How does an antibody grip a surface where greasy side chains lie among charged ones? It must cover the hydrocarbon while giving polar groups new partners for the water they lose. That is the problem posed by our target, a CMP/dCMP-type deaminase domain-containing protein from the Parcubacteria group.

Target sequence: MLNLIKEAQNIIEQHYVKGKHSVGAAIRTKSGKIYTGISINSQKVDLCSEWLAVGQALLAGDREIEMIVAVKRHEDGTFEIYPPCGLCRELYVTYCPEAQIILSEIKTSKAIDLLPSAWKKI

Starting antibody Fv: VH: DVKLQESGGGLVQPGGSLKLSCAASGFNLKKYAMSWVRQTPEKRLEWVAYISAYIGATYYPDTVKGRFTISRDNAKNTLYLQMNSLKEDTAMYYCARGPSLLLSIYDKQVWGAGTTVTVSS VL: DIQMTQSPSSLSASLGGKVTITCKASQDLLGAVAWYQHKPGKGPRLLIHYGKKLQPGIPSRFSGSGSGRDYSFSISNLEPEDIATYYCLQLLNQWTFGGGTKLEIK

Predicted starting complex, target first:
Amino acid sequence: MLNLIKEAQNIIEQHYVKGKHSVGAAIRTKSGKIYTGISINSQKVDLCSEWLAVGQALLAGDREIEMIVAVKRHEDGTFEIYPPCGLCRELYVTYCPEAQIILSEIKTSKAIDLLPSAWKKI
Amino acid sequence: DVKLQESGGGLVQPGGSLKLSCAASGFNLKKYAMSWVRQTPEKRLEWVAYISAYIGATYYPDTVKGRFTISRDNAKNTLYLQMNSLKEDTAMYYCARGPSLLLSIYDKQVWGAGTTVTVSS
Amino acid sequence: DIQMTQSPSSLSASLGGKVTITCKASQDLLGAVAWYQHKPGKGPRLLIHYGKKLQPGIPSRFSGSGSGRDYSFSISNLEPEDIATYYCLQLLNQWTFGGGTKLEIK
Repeated sequence: MLNLIKEAQNIIEQHYVKGKHSVGAAIRTKSGKIYTGISINSQKVDLCSEWLAVGQALLAGDREIEMIVAVKRHEDGTFEIYPPCGLCRELYVTYCPEAQIILSEIKTSKAIDLLPSAWKKI
Repeated sequence: DVKLQESGGGLVQPGGSLKLSCAASGFNLKKYAMSWVRQTPEKRLEWVAYISAYIGATYYPDTVKGRFTISRDNAKNTLYLQMNSLKEDTAMYYCARGPSLLLSIYDKQVWGAGTTVTVSS
Repeated sequence: DIQMTQSPSSLSASLGGKVTITCKASQDLLGAVAWYQHKPGKGPRLLIHYGKKLQPGIPSRFSGSGSGRDYSFSISNLEPEDIATYYCLQLLNQWTFGGGTKLEIK
């Protein structure tokens, strides 16, 4: 098994820029492949790293996402697992409701349980 | 040289309270997730408390939830475990920097030598 | 609630021999398993992470394998310092240790 948390930590360690890129994400699909992303903070919007990672998997046609994690690199160089924001929780309910989401070092949850009563298009 | 030292164990009556301390040296406690793990008289290991690093989120198993509280005092670089309503809690209690899923911790977990808590009338 | 069934609860082996310890989980762990050594008077010591990643400073005679719900840990070429109790730990959700295996060398 590839270390998913290692990949998320490595990608943000490589690309960290204070104020622009501080969170790395990694997803693993049922194919066994790992896709990564970094957060993109701009003057009007912050794009979560998880959106980039999911986007890459979708572009590859590899849609059965199994597990997701995001890792923050703090300014002092330490790392911490971050839970998904509300926008990422909506992304998961739509695209990978059965995926395991790592919320902290000790807690994982199924994606569909993270946004109860989610809004749905008809 | 990183080190953890537990203290505050002892004999306590059922229903009583006890506060364990864990002094950290060689690293800044607030930067890392910290845990309390106990070994029962039957030699089983059980996680009993977790506090995340900067977020400071706390987690407990159902066996101790509502009775145990993990906290830390960053000025004293000390981790605490407040244990209330003690019952089947006799064990050796360890504080730890770890278990961890993060690379920086995988290679350098730090565990104390433990402190004994005995719940007996 | 993830259960970890560790076998055997104790075993005895000769110096230079090989032992294997197993853990079975109540659900797929996706490889989120660690193996610990515990000696009296000391804190637990991490040996294997993610089912098979040997930690720095741990001899290569220690190994781990497995996937899904079934994981194994082996010590080859047993040495006297290997006398200890060994535990698996699931790291997927709300950590659960296996029941432990006490190793004696005869």

All structures and binding effects here are predicted by computation, not measured at the bench. The prefixes H: and L: mark the binder's heavy and light chains, and unprefixed residues belong to the target. Numbering is sequential along each chain. Each round builds on the current lead, initially the starting Fv.

Round 1 changes H:Leu101 to Phe in CDR-H3. The leucine rests on Ile5, and its backbone hydrogen-bonds to Glu105. The prediction is no gain, no loss, so the lead stands. Phenylalanine keeps those contacts and adds packing against Leu2 and Glu105, but the extra coverage apparently buys little.

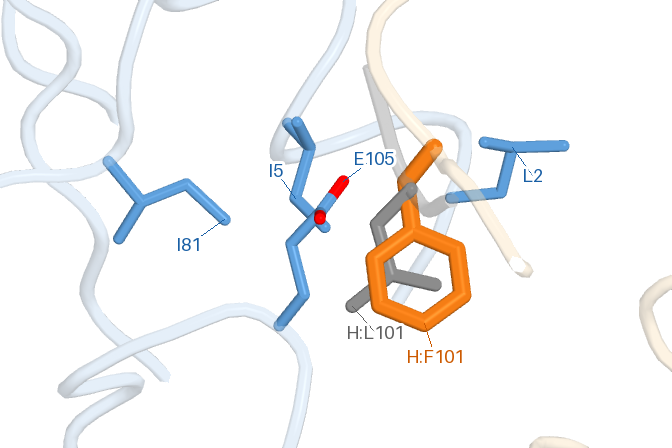
H:Leu101 to Phe near Leu2, Ile5 and Glu105, with the old side chain gray, the new one orange and target residues blue. Each close-up shows one of several predicted models, with close polar atoms joined by dashes; a bond that most other predictions lack is treated as absent in the text.

Round 2 combines H:Tyr54 to Arg, H:Ile55 to Arg and L:Leu29 to Ile. In CDR-H2, the tyrosine touches His74 and hydrogen-bonds to Asp76, H:Ile55 lies against Glu80 and Tyr82, and both backbones bond to Glu80. L:Leu29, in CDR-L1, has no lasting target contact. Predicted association is disfavored relative to the current lead. H:Arg54 forms a salt bridge with Asp76, but the loop's backbone bonds to Glu80 vanish, suggesting that pairing charges does not make up for a disturbed fit.

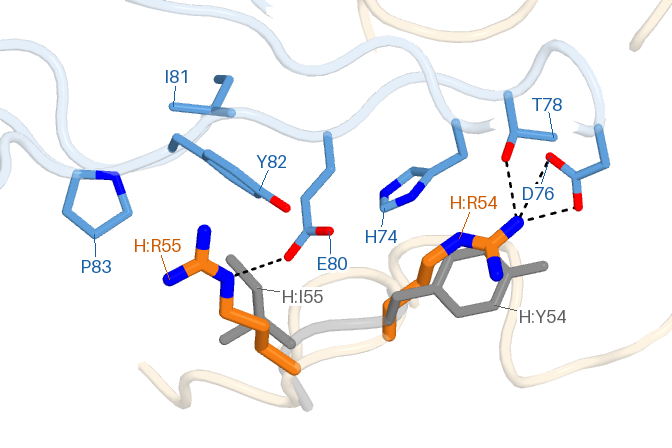
H:Tyr54 to Arg and H:Ile55 to Arg, near Asp76, Glu80 and Tyr82.

For round 3, consider H:Gly98 to Leu, at a CDR-H3 position with no steady hold on the target. Predicted affinity is raised, and this becomes the current lead. The leucine makes no lasting contact either, although L:Gln94 now engages Lys107. Replacing a flexible glycine may steady the loop, but the contacts do not establish the cause.

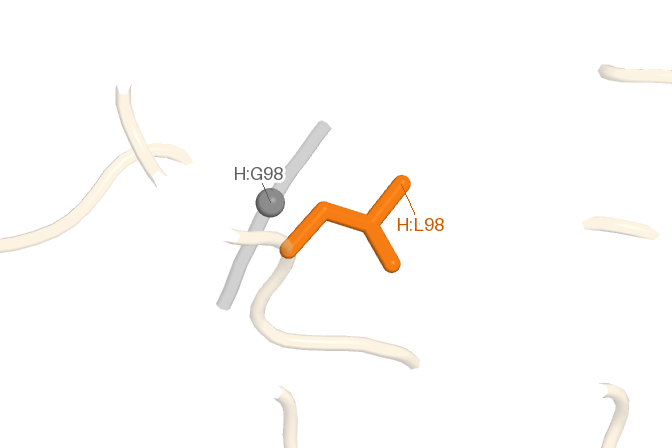
H:Gly98 to Leu, with no target residue near enough to draw.

Round 4 tries H:Tyr54 to Arg, H:Ile55 to Lys and L:Leu92 to Phe. The heavy-chain pair contacts His74, Asp76, Glu80 and Tyr82, while the leucine's backbone, in CDR-L3, bonds to Thr108. This variant is dropped, as it is predicted to bind worse. The phenylalanine gains packing on Met67, Gln100 and Thr108, but CDR-H2 again loses its backbone bonds to Glu80. The positively charged pair is the likelier culprit.

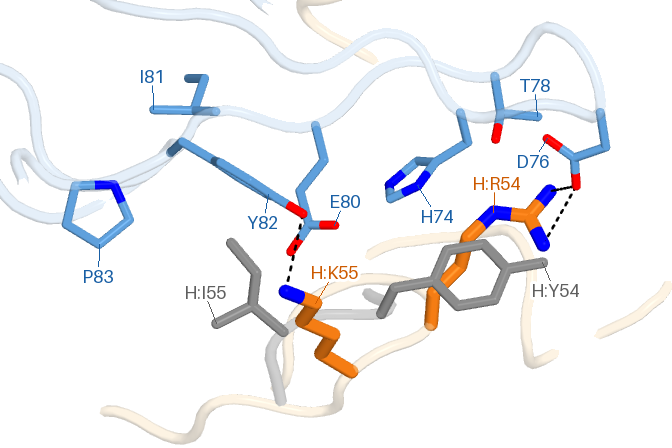
H:Tyr54 to Arg and H:Ile55 to Lys, near Asp76, Glu80 and Tyr82.

Round 5 changes only H:Ile55 to Leu, at the contact with Glu80 and Tyr82. Computed association is on par with the current lead, which is retained. Leucine keeps the backbone bond to Glu80 and leans on Tyr82 and Pro83. Either branching pattern seems acceptable at this size.

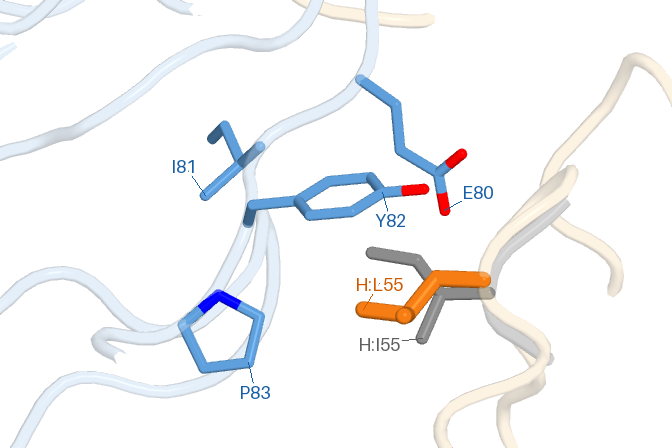
H:Ile55 to Leu beside Glu80, Tyr82 and Pro83.

In round 6, take H:Tyr59 to Leu. This CDR-H2 ring spans Ser104, Ile106 and Lys107. Modelled affinity falls below that of the current lead. Leucine reaches only Lys107, and CDR-H3 loses its hydrogen bonds to Glu105. A broad, flat ring probably covers this stretch in a way that a smaller, branched group cannot.

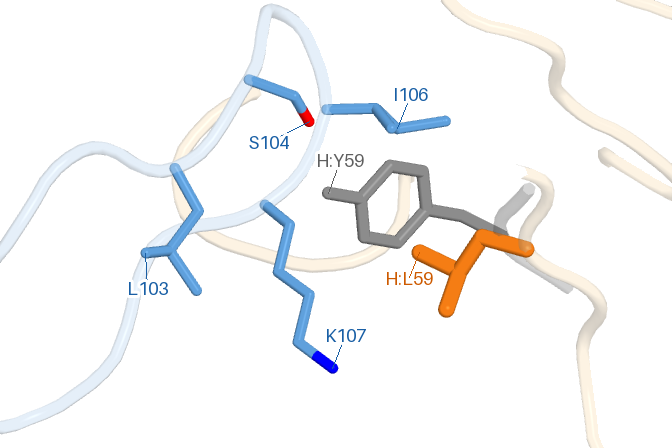
H:Tyr59 to Leu beside Ser104, Ile106 and Lys107.

Round 7 brings H:Tyr54 to Leu, H:Leu101 to Trp and H:Leu102 to Phe. The tyrosine contacts His74, Asp76 and Glu80; H:Leu101 meets Leu2, Ile5 and Glu105; and H:Leu102 sits among Gln9, Val71, Phe79 and Glu80. The variant shows neither gain nor loss in predicted binding and is set aside. H:Leu54 disengages and CDR-H2 loses its Glu80 bonds, while H:Phe102 adds Ile5 and Ile81. Better packing may offset the lost polar contacts.

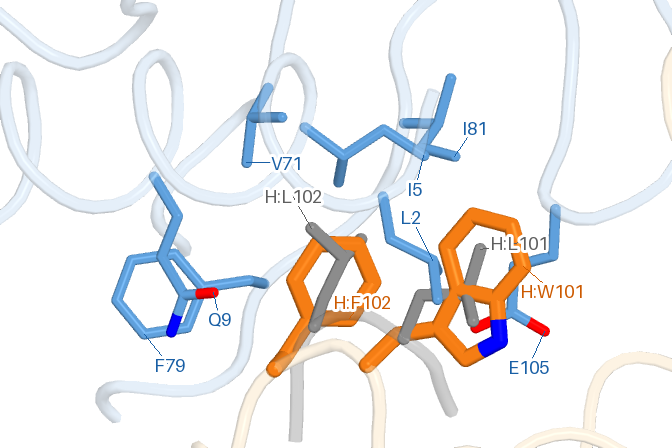
H:Leu102 to Phe and H:Leu101 to Trp, near Ile5, Val71 and Phe79.

Round 8 joins H:Ser100 to Arg, H:Leu102 to Trp and L:Asn93 to Trp. The serine hydrogen-bonds to Glu105, the leucine covers the patch around Val71 and Phe79, and the asparagine bonds to the Thr108 backbone. Predicted association is strongly disfavored relative to the current lead. Those hydrogen bonds disappear, and H:Trp102 retains only Gln9. The replacements may simply be too large, though we cannot apportion the blame.

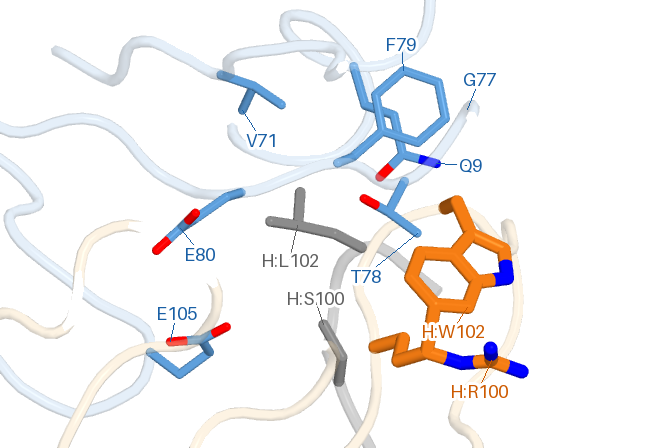
H:Leu102 to Trp and H:Ser100 to Arg, near Gln9, Phe79 and Glu105.

For round 9, consider H:Leu101 to Ala, L:Leu30 to Tyr and L:Gly51 to Ala. H:Leu101 contacts Leu2, Ile5 and Glu105; L:Leu30, in CDR-L1, only grazes Met1 and Met67; and the CDR-L2 glycine has no regular partner. Predicted affinity is raised, and all three changes enter the current lead. The tyrosine lies against Glu66, Met67 and Gln100 and pairs backbone to backbone with Met1. H:Ala101 keeps Ile5 and the Glu105 bond, while L:Ala51 stays off the target. The tyrosine's wider reach is a plausible cause, but it is not tested alone.

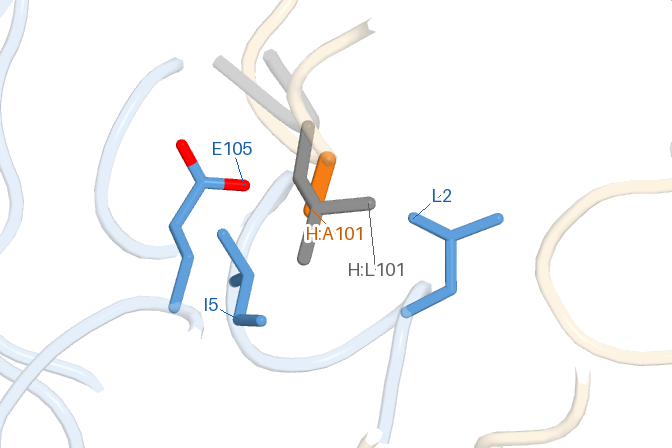
H:Leu101 to Ala beside Leu2, Ile5 and Glu105.

Round 10 changes L:Trp95 to Tyr in CDR-L3. The tryptophan presses on Ile106 and hydrogen-bonds to the Glu105 backbone. This variant is discarded, with weaker binding predicted. Tyrosine still meets Ile106 but loses the bond, and H:Ala101 loses its own bond to Glu105. The indole's shape and NH group may together help seat the neighboring loops.

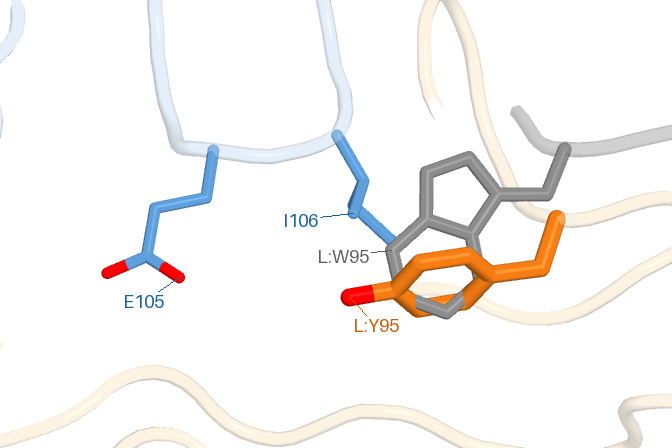
L:Trp95 to Tyr beside Glu105 and Ile106.

Round 11 alters CDR-H2 with H:Tyr50 to Glu, H:Ala53 to Leu and H:Ile55 to Phe. The tyrosine touches Ile106, the other two bond to Glu80 through their backbones, and the isoleucine also meets Tyr82. Modelled association is less favorable than for the current lead. Those bonds go, the phenylalanine merely brushes Glu80, and H:Tyr54 trades His74 and Asp76 for Tyr82 and Pro83. Added bulk may displace the loop, and a carboxylate is probably a poor neighbor for Ile106.

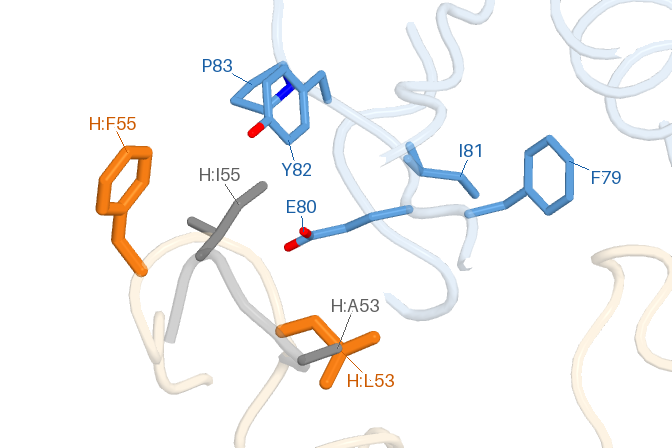
H:Ile55 to Phe and H:Ala53 to Leu, near Glu80, Tyr82 and Pro83.

In round 12, take H:Tyr54 to Gln, L:Leu92 to Phe and L:Gln94 to Leu. The tyrosine contacts His74, Asp76 and Glu80; L:Leu92 meets Met1 and Thr108; and L:Gln94 bonds to Lys107 and the Ile106 backbone. Expected affinity rises, making this the current lead. H:Gln54 keeps the tyrosine's hydrogen bonds and also bonds to Thr78. L:Phe92 reaches Gln100, and L:Leu94 lies along Lys107 with its backbone bond intact. Glutamine's amide plausibly suits the polar patch, as leucine suits lysine's hydrocarbon stem, but no single change can claim the gain.

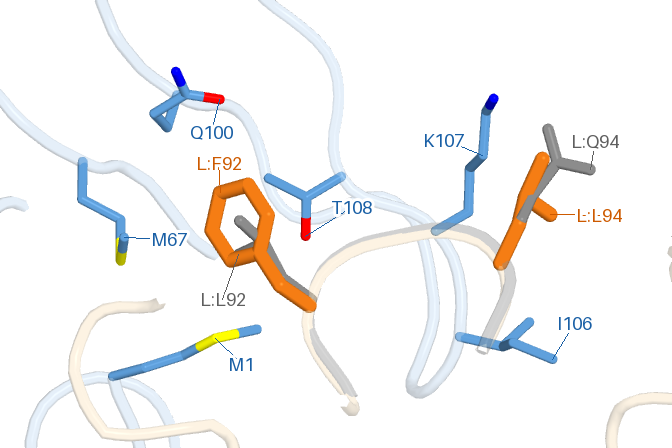
L:Leu92 to Phe and L:Gln94 to Leu, near Gln100, Lys107 and Thr108.

Round 13 tries H:Gln54 to His, H:Tyr59 to Gly and H:Ser100 to His. The glutamine bonds to Asp76, Thr78 and Glu80; the tyrosine covers Ser104, Ile106 and Lys107; and the serine bonds to Glu105. The variant is predicted to bind worse and is dropped. Both histidines preserve the hydrogen bonds, whereas glycine scarcely reaches Ile106. As in round 6, the missing ring is the likely cost.

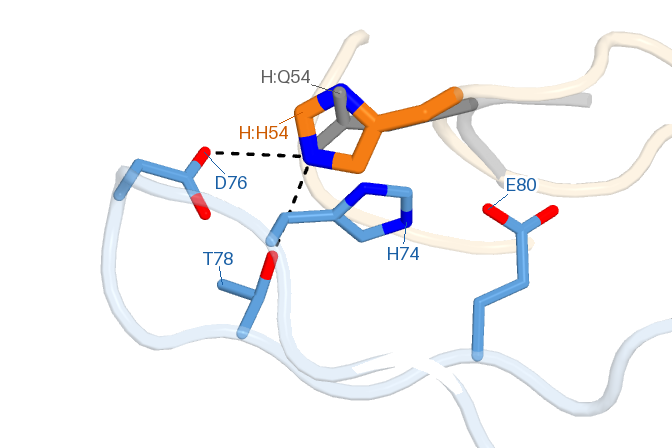
H:Gln54 to His among His74, Asp76, Thr78 and Glu80.

Round 14 combines H:Tyr59 to Val, H:Ser100 to His and H:Ala101 to Tyr. The first two start with the contacts just described, and the alanine touches Ile5 and bonds to Glu105. Computed association is disfavored relative to the current lead. Valine holds only Ile106, and CDR-H3 loses hydrogen bonds to Glu105 and Gln9. Crowding in that loop may compound the loss of H:Tyr59.

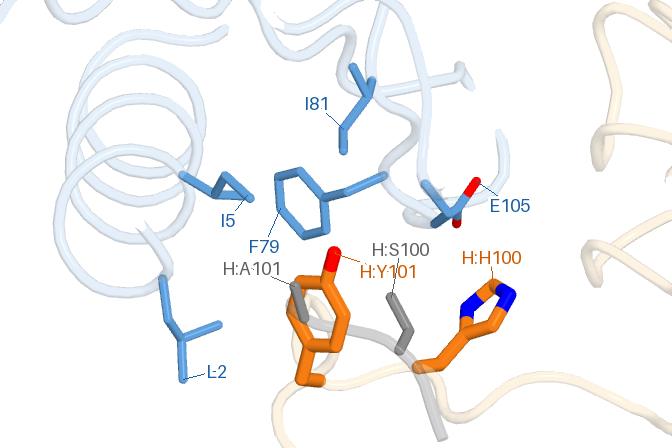
H:Ala101 to Tyr and H:Ser100 to His, near Ile5, Phe79 and Glu105.

For round 15, consider H:Ile55 to Val, L:Asn93 to Gln and L:Trp95 to Arg. The isoleucine contacts Glu80 and Tyr82, the asparagine bonds to the Thr108 backbone, and the tryptophan rests on Ile106. Predicted affinity falls far below that of the current lead. Valine hardly meets the target, H:Gln54 loses His74 and Asp76, and L:Gln93 keeps the Thr108 bond. Arginine bonds to the Glu105 backbone but puts a charged side chain against Ile106. Poorer nonpolar packing on both chains is a reasonable explanation.

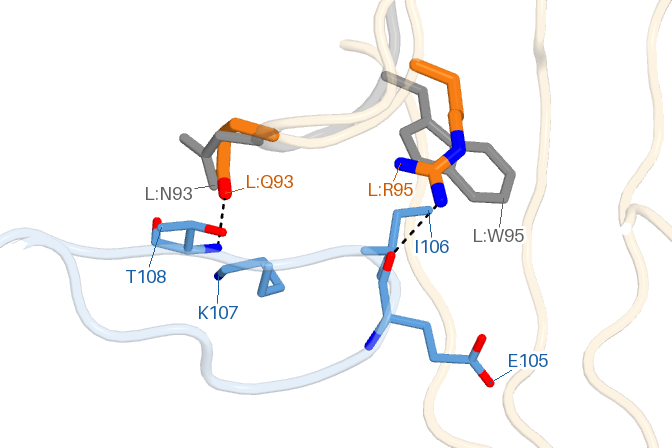
L:Asn93 to Gln and L:Trp95 to Arg, along Glu105 through Thr108.

The best design is therefore the round 12 lead, which also carries the changes from rounds 3 and 9. It is predicted to bind far better than the start, with a confidently modelled interface.

Its sequence: VH: DVKLQESGGGLVQPGGSLKLSCAASGFNLKKYAMSWVRQTPEKRLEWVAYISAQIGATYYPDTVKGRFTISRDNAKNTLYLQMNSLKEDTAMYYCARLPSALLSIYDKQVWGAGTTVTVSS VL: DIQMTQSPSSLSASLGGKVTITCKASQDLYGAVAWYQHKPGKGPRLLIHYAKKLQPGIPSRFSGSGSGRDYSFSISNLEPEDIATYYCLQLFNLWTFGGGTKLEIK

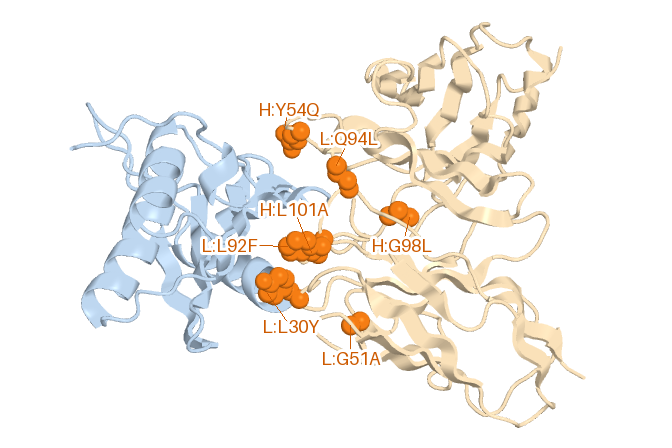
The final complex, with the target pale blue, the binder pale orange and the changed side chains as orange spheres.

What does this target want? Around Ile106, the predictions favor aromatic cover, most clearly from H:Tyr59 and L:Trp95. In CDR-H2, they favor a neutral hydrogen-bonding residue such as H:Gln54 facing Asp76 and Thr78, isoleucine or leucine at H:55, and a backbone placed to meet Glu80. In CDR-H3, they support small, polar H:Ser100 beside Glu105 and leucine, or perhaps phenylalanine, at H:102 over Val71 and Phe79, while H:101 tolerates several sizes. On the light chain, they favor L:Tyr30, L:Phe92 and L:Leu94, each tested only alongside other changes, with CDR-L3 hydrogen-bonded to Ile106 and Thr108.

The predictions argue against shrinking the rings around Ile106. Less certainly, since the changes come in groups, they also discourage crowding H:53, H:55 or H:100, placing tryptophan at H:102, and adding positive charges merely because the target has acidic residues nearby.